# Shaping an antibody against a bacterial PqqD family protein

The target is a small bacterial protein of the PqqD family. The site in question spans several strands, the helices beside them and nearby loops. The binder is an antibody Fv, with a heavy and a light chain.

Target sequence: MLMLSSTVSIKHEEENYMLFDNSNGNIYKINEVSHKILSLCDGENSNENIILSLTNEFDVAKADVKKDFNDLIKILLNKQYIYDNDN

Starting antibody: VH: EVQLVESGGGVVQPGRSLRLSCAASGFTFSDYEMHWVRQAPGKGLEWVAVISWSGKNKYYADSVKGRFTISRDNSKSTLYLQMNNLRAEDTAVYYCAREYQSENFPSLDAFFVLEYWGQGTLVTVSS VL: QSVLTQPPSVSAAPGQKVTISCSGSSSNGRLKNVSWYQQLPGTAPKLLIYDDDERPSGIPDRFSGSKSGTSATLGITGLQTGDEADYYCGTHGGGFTRVVFGGGTKLTVL

Backbone model:
């Protein structure tokens, strides 16, 4: 199951959610959907459960959410901002 | 096609005011953070100000704080810079710039990536 | 305070490779996300590189970026006479509410 890396912090400032990479100093703006995904990366949610939560909260088609979720997870894994604790 | 067209530059005496405009087209203006960046003749780029998509949050370089006001009219797709109490050191070409924003459903975007720039408008402050 | 230092000029022959450095000068800061801009003579700046090493659509892969610690580098391979321009790095200033640019580097293709 996906877990948020201890090297990143998430904050809400003004109109933006932000992800801070404490290992290299980089800062990213994340949208509400990305913030929701990261909030569920706690080692206790399956990918399917996260996708269902997104389809319910944002009222979008499951196939569209699944593709967009997988695309973001690939980026986050490559940046080491999340990891899979099953490996 | 994304276009940004600055206007309102000219020659003014120190202590006077000017208002710059940036007309935006080819995108949904109200979705984007917008910036002003200036360049004195023969010099480098200097960031001036940013305004959030909603117009609620505004930030300024120390060199212009208290004298310049950034604003926007989302219904007219127009960005503004009100420049008061102009000084000789404010002489520059002024560019408006659109901050990058991905259109992905979930997004992870670096801040302050200035993707599109106008061609600039010249402000000359001299006696 | 973040201050970005670039060499004032670099030069190389057509077909060669050049690198342009961008260094932070503050006491304890790492460079945050770095962008690179090209300004051809008489034109507005154009984005070349963002998020340290990403290329926007339409920028050829002979332009590359990297960042480590307090230093970032723009690499240009296969130099062409049309690459003669000023090049600027940019990053966050203090906090995340300000932008700072380097002083610029003039590239001459000899």
């Amino acid at each position: 199951m996906l877990m948020l890396s201890s090297t990143v912090s998430i904050k809400h400032e003004e109109e933006n959610y932000m992800l801070f990479d404490n290992s290299n100093g980089n800062i990213y703006k994340i949208n509400e959907v990305s913030h929701k995904i990261l909030s569920l990366c706690d080692g206790e949610n399956s990918n399917e459960n996260i996708i269902l939560s997104l389809t319910n909260e944002f009222d979008v088609a499951k196939a569209d959410v699944k593709k967009d979720f997988n695309d973001l997870i690939k980026i986050l894994l490559n940046k080491q901002y999340i990891y899979d604790n099953d490996n | 096609e994304v276009q940004l067209v600055e206007s309102g530059g000219g020659v003014v005496q120190p202590g006077r005011s000017l208002r710059l405009s940036c007309a935006a087209s080819g995108f949904t203006f109200s979705d984007y953070e917008m910036h002003w960046v200036r360049q004195a003749p023969g010099k480098g780029l200097e960031w001036v100000a940013v305004i959030s998509w909603s117009g609620k949050n505004k930030y300024y370089a120390d060199s212009v704080k208290g004298r310049f006001t950034i604003s926007r009219d989302n219904s007219k797709s127009t960005l503004y810079l009100q420049m008061n109490n102009l000084r000789a050191e404010d002489t520059a070409v002024y560019y408006c710039a659109r901050e990058y924003q991905s259109e992905n459903f979930p997004s992870l975007d670096a801040f302050f990536v200035l993707e599109y720039w106008g061609q600039g408008t010249l402000v000359t402050v001299s006696s | 305070q973040s201050v970005l230092t670039q060499p004032p000029s670099v030069s190389a022959a057509p077909g060669q490779k050049v690198t342009i450095s961008c260094s932070g000068s503050s006491s304890n800061g790492r460079l945050k996300n770095v962008s690179w801009y090209q300004q051809l003579p008489g034109t507005a700046p154009k984005l070349l590189i963002y998020d340290d090493d990403e290329r926007p659509s339409g920028i050829p892969d002979r332009f590359s970026g990297s960042k480590s610690g307090t230093s970032a580098t723009l690499g240009i391979t296969g130099l062409q006479t049309g690459d003669e321009a000023d090049y600027y790095c940019g990053t966050h200033g203090g906090g995340f509410t300000r932008v700072v640019f380097g002083g610029g580097t003039k590239l001459t293709v000899l």

Every structure and binding effect described here is computed, not measured. Numbering runs sequentially along each chain, without an antibody numbering scheme. Antibody residues are marked heavy or light; all others are the target's.

## The target's strands and their neighbors

Do light Leu31 to Phe and light Asn33 to Thr weaken binding? Yes, sharply, by prediction. In CDR-L1, light Leu31 only grazes Asn24 and Asn26, while light Asn33 hydrogen-bonds to Asn26 and the Ile27 backbone. The candidate has no reliable modelled placement, so the cause is unclear.

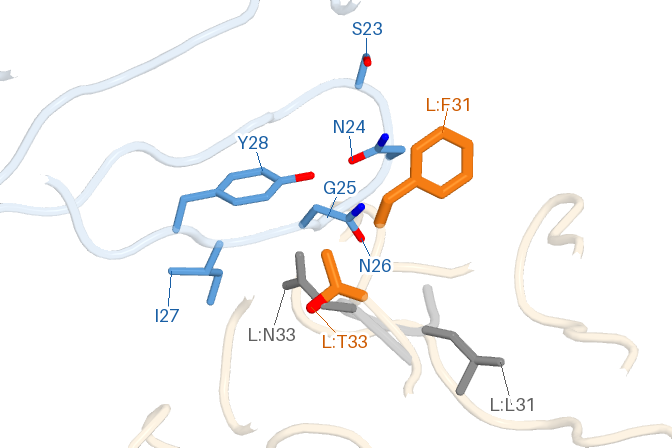
Light Leu31 to Phe and Asn33 to Thr, overlaid on the earlier pose near Asn26 and Ile27, with old side chains gray, new ones orange and target residues blue. The close-ups each come from a single predicted structure, whose polar contacts are dashed; the text follows the consensus of the predictions, so the two can differ.

Would heavy Asp109 to Arg with heavy Phe111 to Tyr mature affinity? No, predicted affinity erodes badly. In CDR-H3, heavy Arg109 keeps the backbone pairing with Lys29 but brings its positive charge close to that lysine's, a plausible penalty. Heavy Tyr111 still rests on Met18, Ile27 and Lys29 but leaves Tyr28.

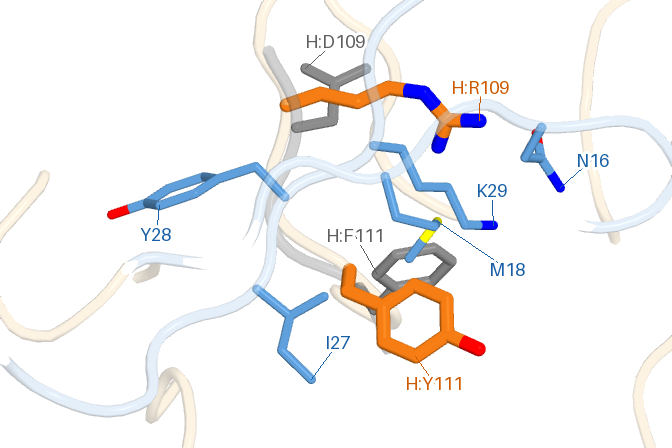
Heavy Asp109 to Arg and Phe111 to Tyr beside Met18, Ile27 and Lys29.

Do heavy Asn104 to Asp and light Phe96 to Leu make a weaker or stronger partner? Apparently neither, in the model. Heavy 104 gives up only a marginal touch on Asn31. Light 96, in CDR-L3, stays on Met18 and trades Glu13 for Ile27. The starting design remains in place.

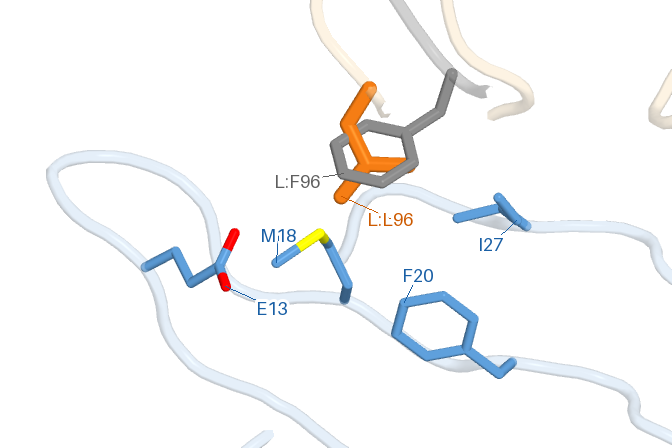
Light Phe96 to Leu near Glu13, Met18 and Ile27.

Do heavy Asp109 to Thr and heavy Phe111 to Asp improve complementarity? No, computed binding worsens greatly. The backbone pairing with Lys29 survives, but heavy Asp111 abandons Met18, Ile27 and Tyr28. A small, charged side chain is probably poor cover for that greasy patch.

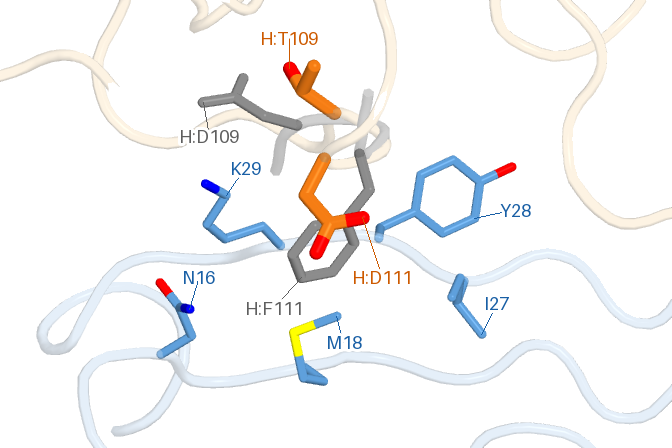
Heavy Asp109 to Thr and Phe111 to Asp near Met18, Ile27 and Lys29.

After light Phe96 to Tyr, does the antibody attach better? Yes, it is predicted to. The ring stays against Met18, and mere contact with Glu13 becomes a hydrogen bond, presumably through the added hydroxyl. This candidate becomes the best design so far.

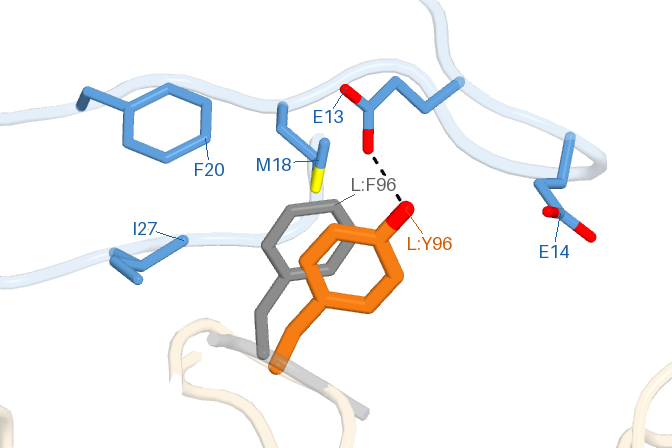
Light Phe96 to Tyr beside Glu13 and Met18.

Do heavy Phe111 to Leu and light His92 to Tyr weaken binding? No, they strengthen it in the model, and both carry forward. Heavy Leu111 lets go of Tyr28 but still covers Met18, Ile27 and Lys29, so an aromatic ring seems unnecessary there. Light Tyr92 settles on Ile27, where the histidine had no lasting contact, although light Tyr96 loses Glu13 and Met18.

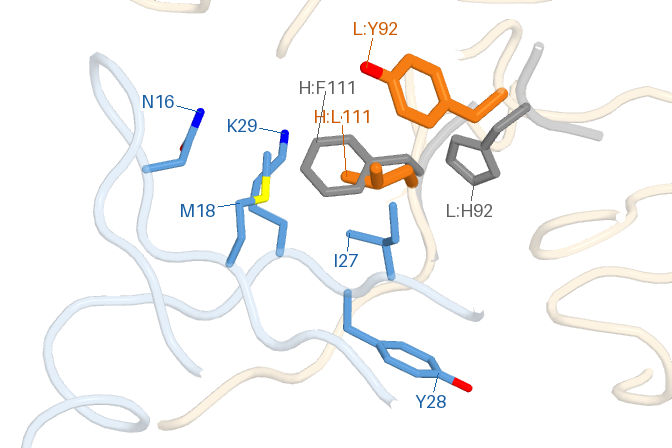
Heavy Phe111 to Leu and light His92 to Tyr around Met18 and Ile27.

## The helical face and the loop at Glu15

Would heavy Ser52 to Arg with heavy Pro106 to Asp mature affinity? No, expected affinity drops steeply, and no dependable complex emerges. Heavy Ser52, in CDR-H2, had hydrogen-bonded to Glu15, while heavy Pro106 nestled among Val33, Ser34, Ile37, Asp68 and Leu72. An aspartate may suit that largely nonpolar pocket and its acidic neighbor poorly, though the arginine could also be responsible.

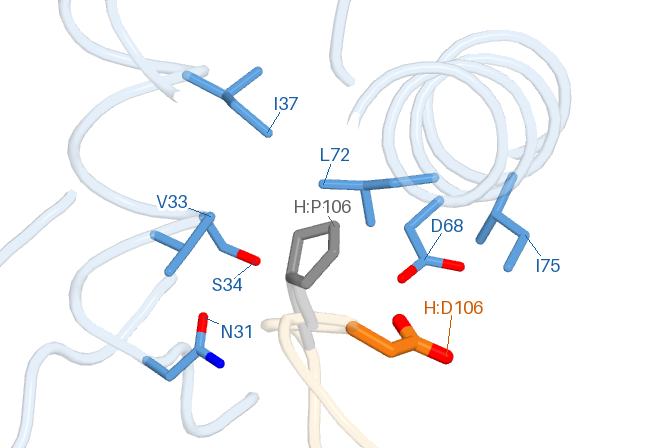
Heavy Pro106 to Asp, overlaid on the earlier pose near Val33, Ile37, Asp68 and Leu72.

Do heavy Pro106 to Ala and light Gly93 to Leu make a weaker or stronger partner? Stronger, the prediction suggests, and both are kept. Heavy Ala106 touches only Leu72, but the backbone of heavy Phe105 gains a hydrogen bond to Asp68, perhaps because removing the proline lets the loop adjust. Light 93 has no stable target contact before or after, yet nearby light Tyr92 now bonds to the Ile27 backbone and light Tyr96 regains Glu13.

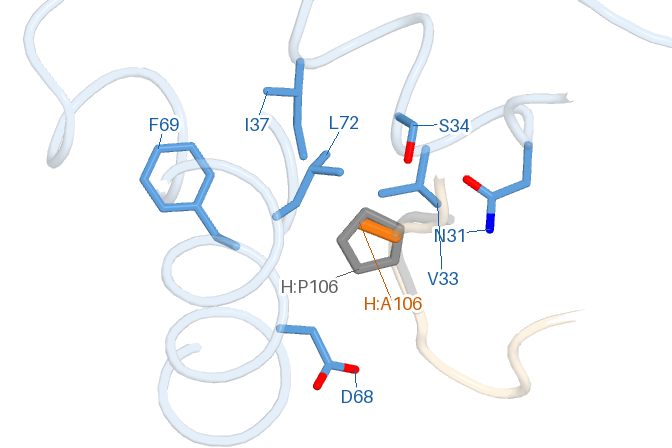
Heavy Pro106 to Ala near Val33, Asp68 and Leu72.

Do heavy Asn104 to Ser and heavy Leu108 to Ile improve complementarity? Yes, modelled binding improves, giving a new best design so far. Heavy 104 merely brushes Asn31 and Asp68 either way. Heavy Ile108 keeps Tyr28 and Ile30 and exchanges Lys79 for Leu72 and Tyr81, while heavy Ser107 gains a backbone pairing with Asn31. Isoleucine's shape may fit better between strand and helix, but neither substitution is tested alone.

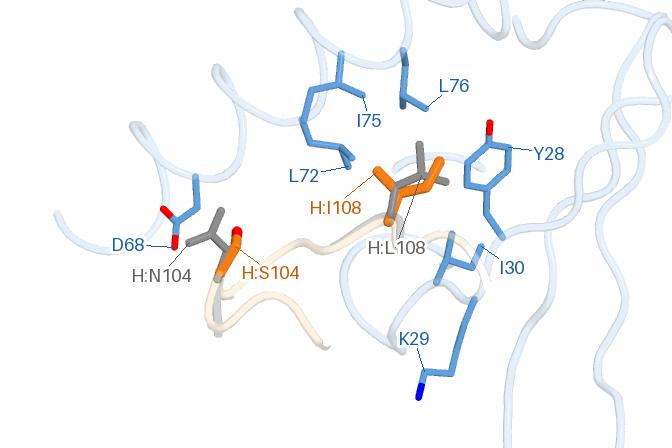
Heavy Leu108 to Ile and Asn104 to Ser near Tyr28, Ile30, Asp68 and Leu72.

After heavy Phe105 to Trp and heavy Ile108 to Glu, does the antibody attach better? No, far less well by prediction, with no trustworthy placement. Heavy Phe105 had rested against Val33, Phe58, Val60, Val65 and Asp68, and heavy Ile108 also had hydrophobic surroundings. Extra bulk at the former or buried charge at the latter could explain the result.

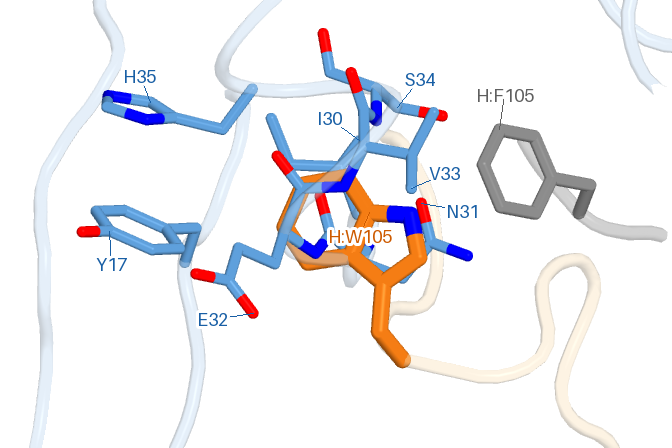
Heavy Phe105 to Trp, overlaid on the earlier pose near Asn31, Val33 and Ser34.

Do heavy Ser52 to Glu and heavy Phe105 to Ser weaken binding? Yes, in the model they do. Heavy Glu52 loses the hydrogen bond to the like-charged Glu15. Heavy Ser105 keeps its backbone bonds and adds a side-chain bond to Asp68, but leaves the hydrophobic patch bare, and heavy Ser107 loses its hold on Asn31. The new bond apparently cannot repay these losses.

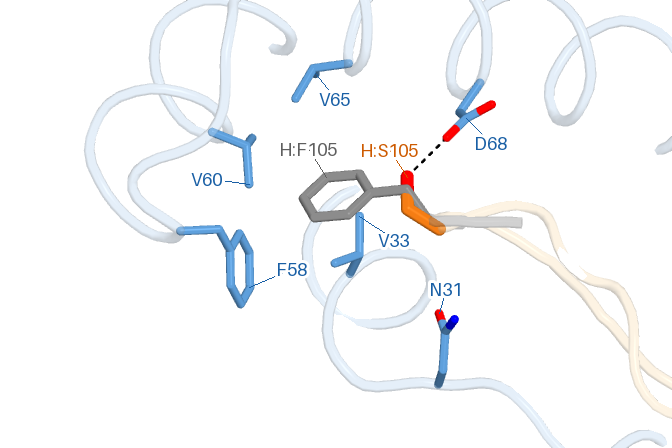
Heavy Phe105 to Ser near Val33, Phe58, Val60 and Asp68.

## Around the site, from the acidic loop to the strand edge

Would heavy Trp53 to Arg with heavy Asn57 to Ser mature affinity? No, predicted affinity stays flat, and neither is kept. Heavy Arg53 replaces packing on Glu15 with hydrogen bonds to its backbone and to Asn16. Heavy Ser57 bonds to Glu14 instead of Glu15. This polar loop seems to accept alternative partners.

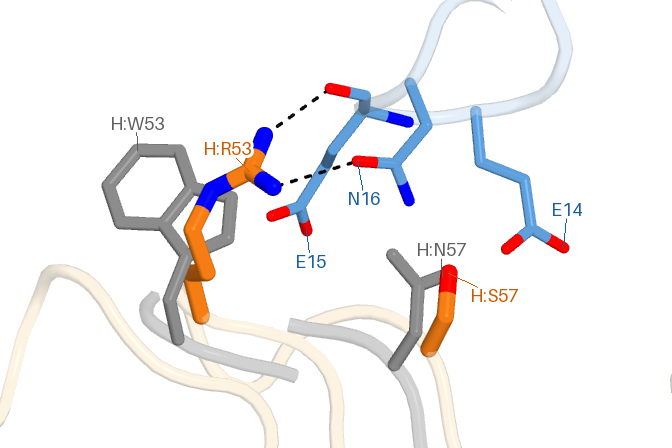
Heavy Trp53 to Arg and Asn57 to Ser beside Glu14, Glu15 and Asn16.

Do heavy Asn57 to Asp and light Asn33 to Tyr make a weaker or stronger partner? Neither, as computed, so both are dropped. Heavy Asp57 swaps a hydrogen bond to Glu15 for like-charge proximity. Light Tyr33 retains the bonds to Asn26 and Ile27 and spreads across Ile27 and Tyr28. A loss and a gain may be cancelling.

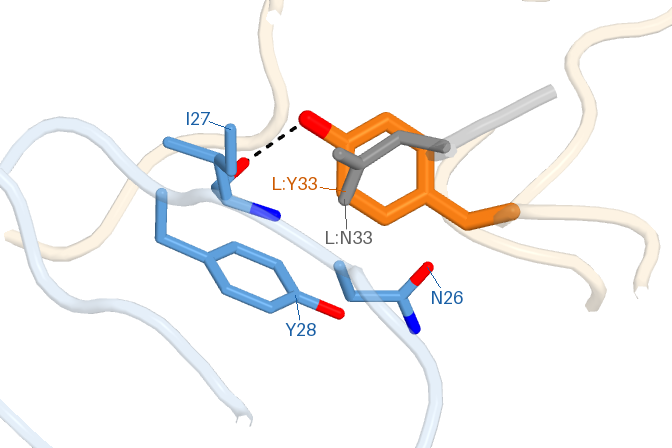
Light Asn33 to Tyr along Asn26, Ile27 and Tyr28.

Do heavy Ser104 to Lys and heavy Ala106 to Arg improve complementarity? No, predicted binding is much worse. Heavy Lys104 forms a salt bridge with Asp71, and heavy Arg106 reaches among Val33, Ile37, Val65, Phe69 and Leu72 while pairing with Asp68. However, heavy Phe105 loses Val65 and Asp68. Burying a charge and displacing that anchor may outweigh the new contacts.

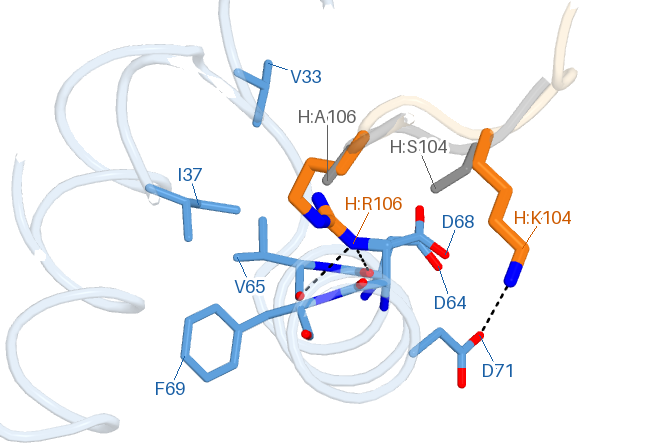
Heavy Ser104 to Lys and Ala106 to Arg near Val33, Asp68 and Asp71.

After heavy Ala106 to Lys alone, does the antibody attach better? No, it is expected to attach far less well. The lysine adds Val33 and Asp68 to the Leu72 contact, but heavy Phe105 loses Phe58, Val60 and its backbone bond to Asp68. As with arginine, a long, charged side chain here seems to unseat its neighbor.

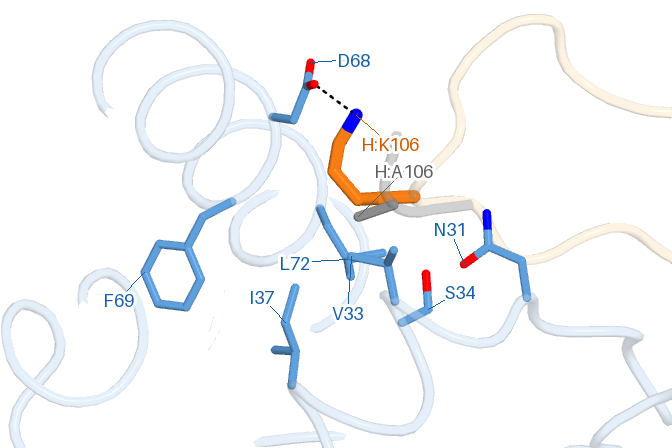
Heavy Ala106 to Lys near Val33, Asp68 and Leu72.

Do heavy Tyr59 to Phe and light Lys32 to Arg weaken binding? No, modelled binding looks unaffected, and neither is adopted. Heavy 59 loses only a faint touch on Glu14, and light Arg32 leans on Ile27 as the lysine did.

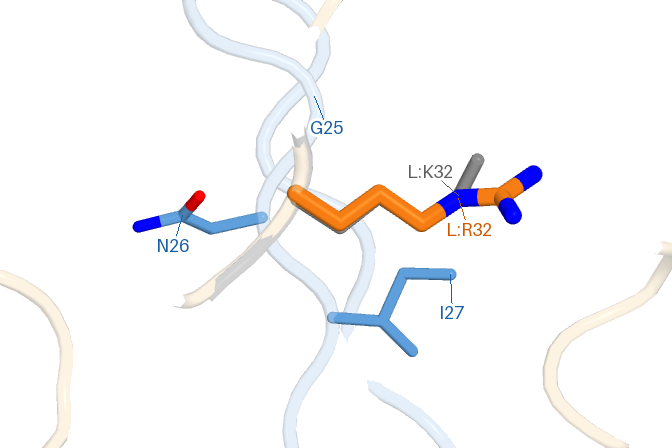
Light Lys32 to Arg beside Asn26 and Ile27.

## What this target wants

The best design overall carries heavy Ser104, Ala106, Ile108 and Leu111 with light Tyr92, Leu93 and Tyr96. Its modelled interface is confident, and it is predicted to bind far better than the starting antibody.

Final antibody: VH: EVQLVESGGGVVQPGRSLRLSCAASGFTFSDYEMHWVRQAPGKGLEWVAVISWSGKNKYYADSVKGRFTISRDNSKSTLYLQMNNLRAEDTAVYYCAREYQSESFASIDALFVLEYWGQGTLVTVSS VL: QSVLTQPPSVSAAPGQKVTISCSGSSSNGRLKNVSWYQQLPGTAPKLLIYDDDERPSGIPDRFSGSKSGTSATLGITGLQTGDEADYYCGTYLGGYTRVVFGGGTKLTVL

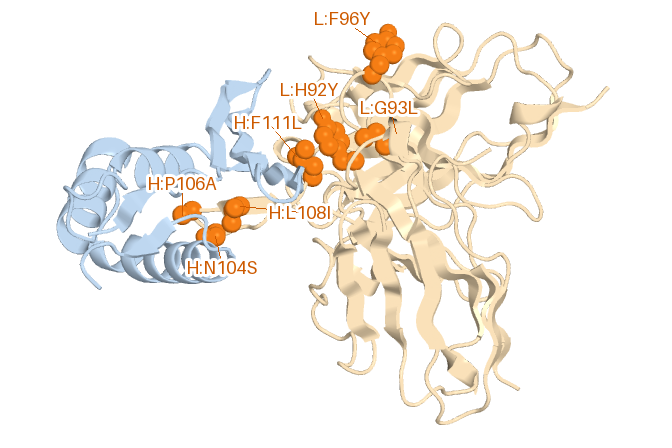
The final complex, with the target pale blue, the antibody pale orange and changed side chains as orange spheres.

The predictions favor an interface built around CDR-H3: phenylalanine at heavy 105 against Val33, Phe58, Val60 and Val65, a small uncharged residue at heavy 106, and hydrophobic side chains at heavy 108 and 111 covering Tyr28, Ile30, Met18 and Ile27. Heavy Ser107 and Asp109 pair their backbones with Asn31 and Lys29.

Around that core, the favored design uses neutral hydrogen-bond donors at heavy 52, 54 and 57 for Glu15, polar light-chain contacts with Asn26, and light Asp51 against Tyr28 and Lys79. Tyrosine is favored at light 96, though its Glu13 bond comes and goes, and also fits at light 92.

The clearest thing to avoid is a long, charged side chain at heavy 106. Paired substitutions also argue against acids at heavy 106, 108 and 111, and against positive charge beside Lys29. Added contacts are not predicted to pay when heavy Phe105 loses its seat.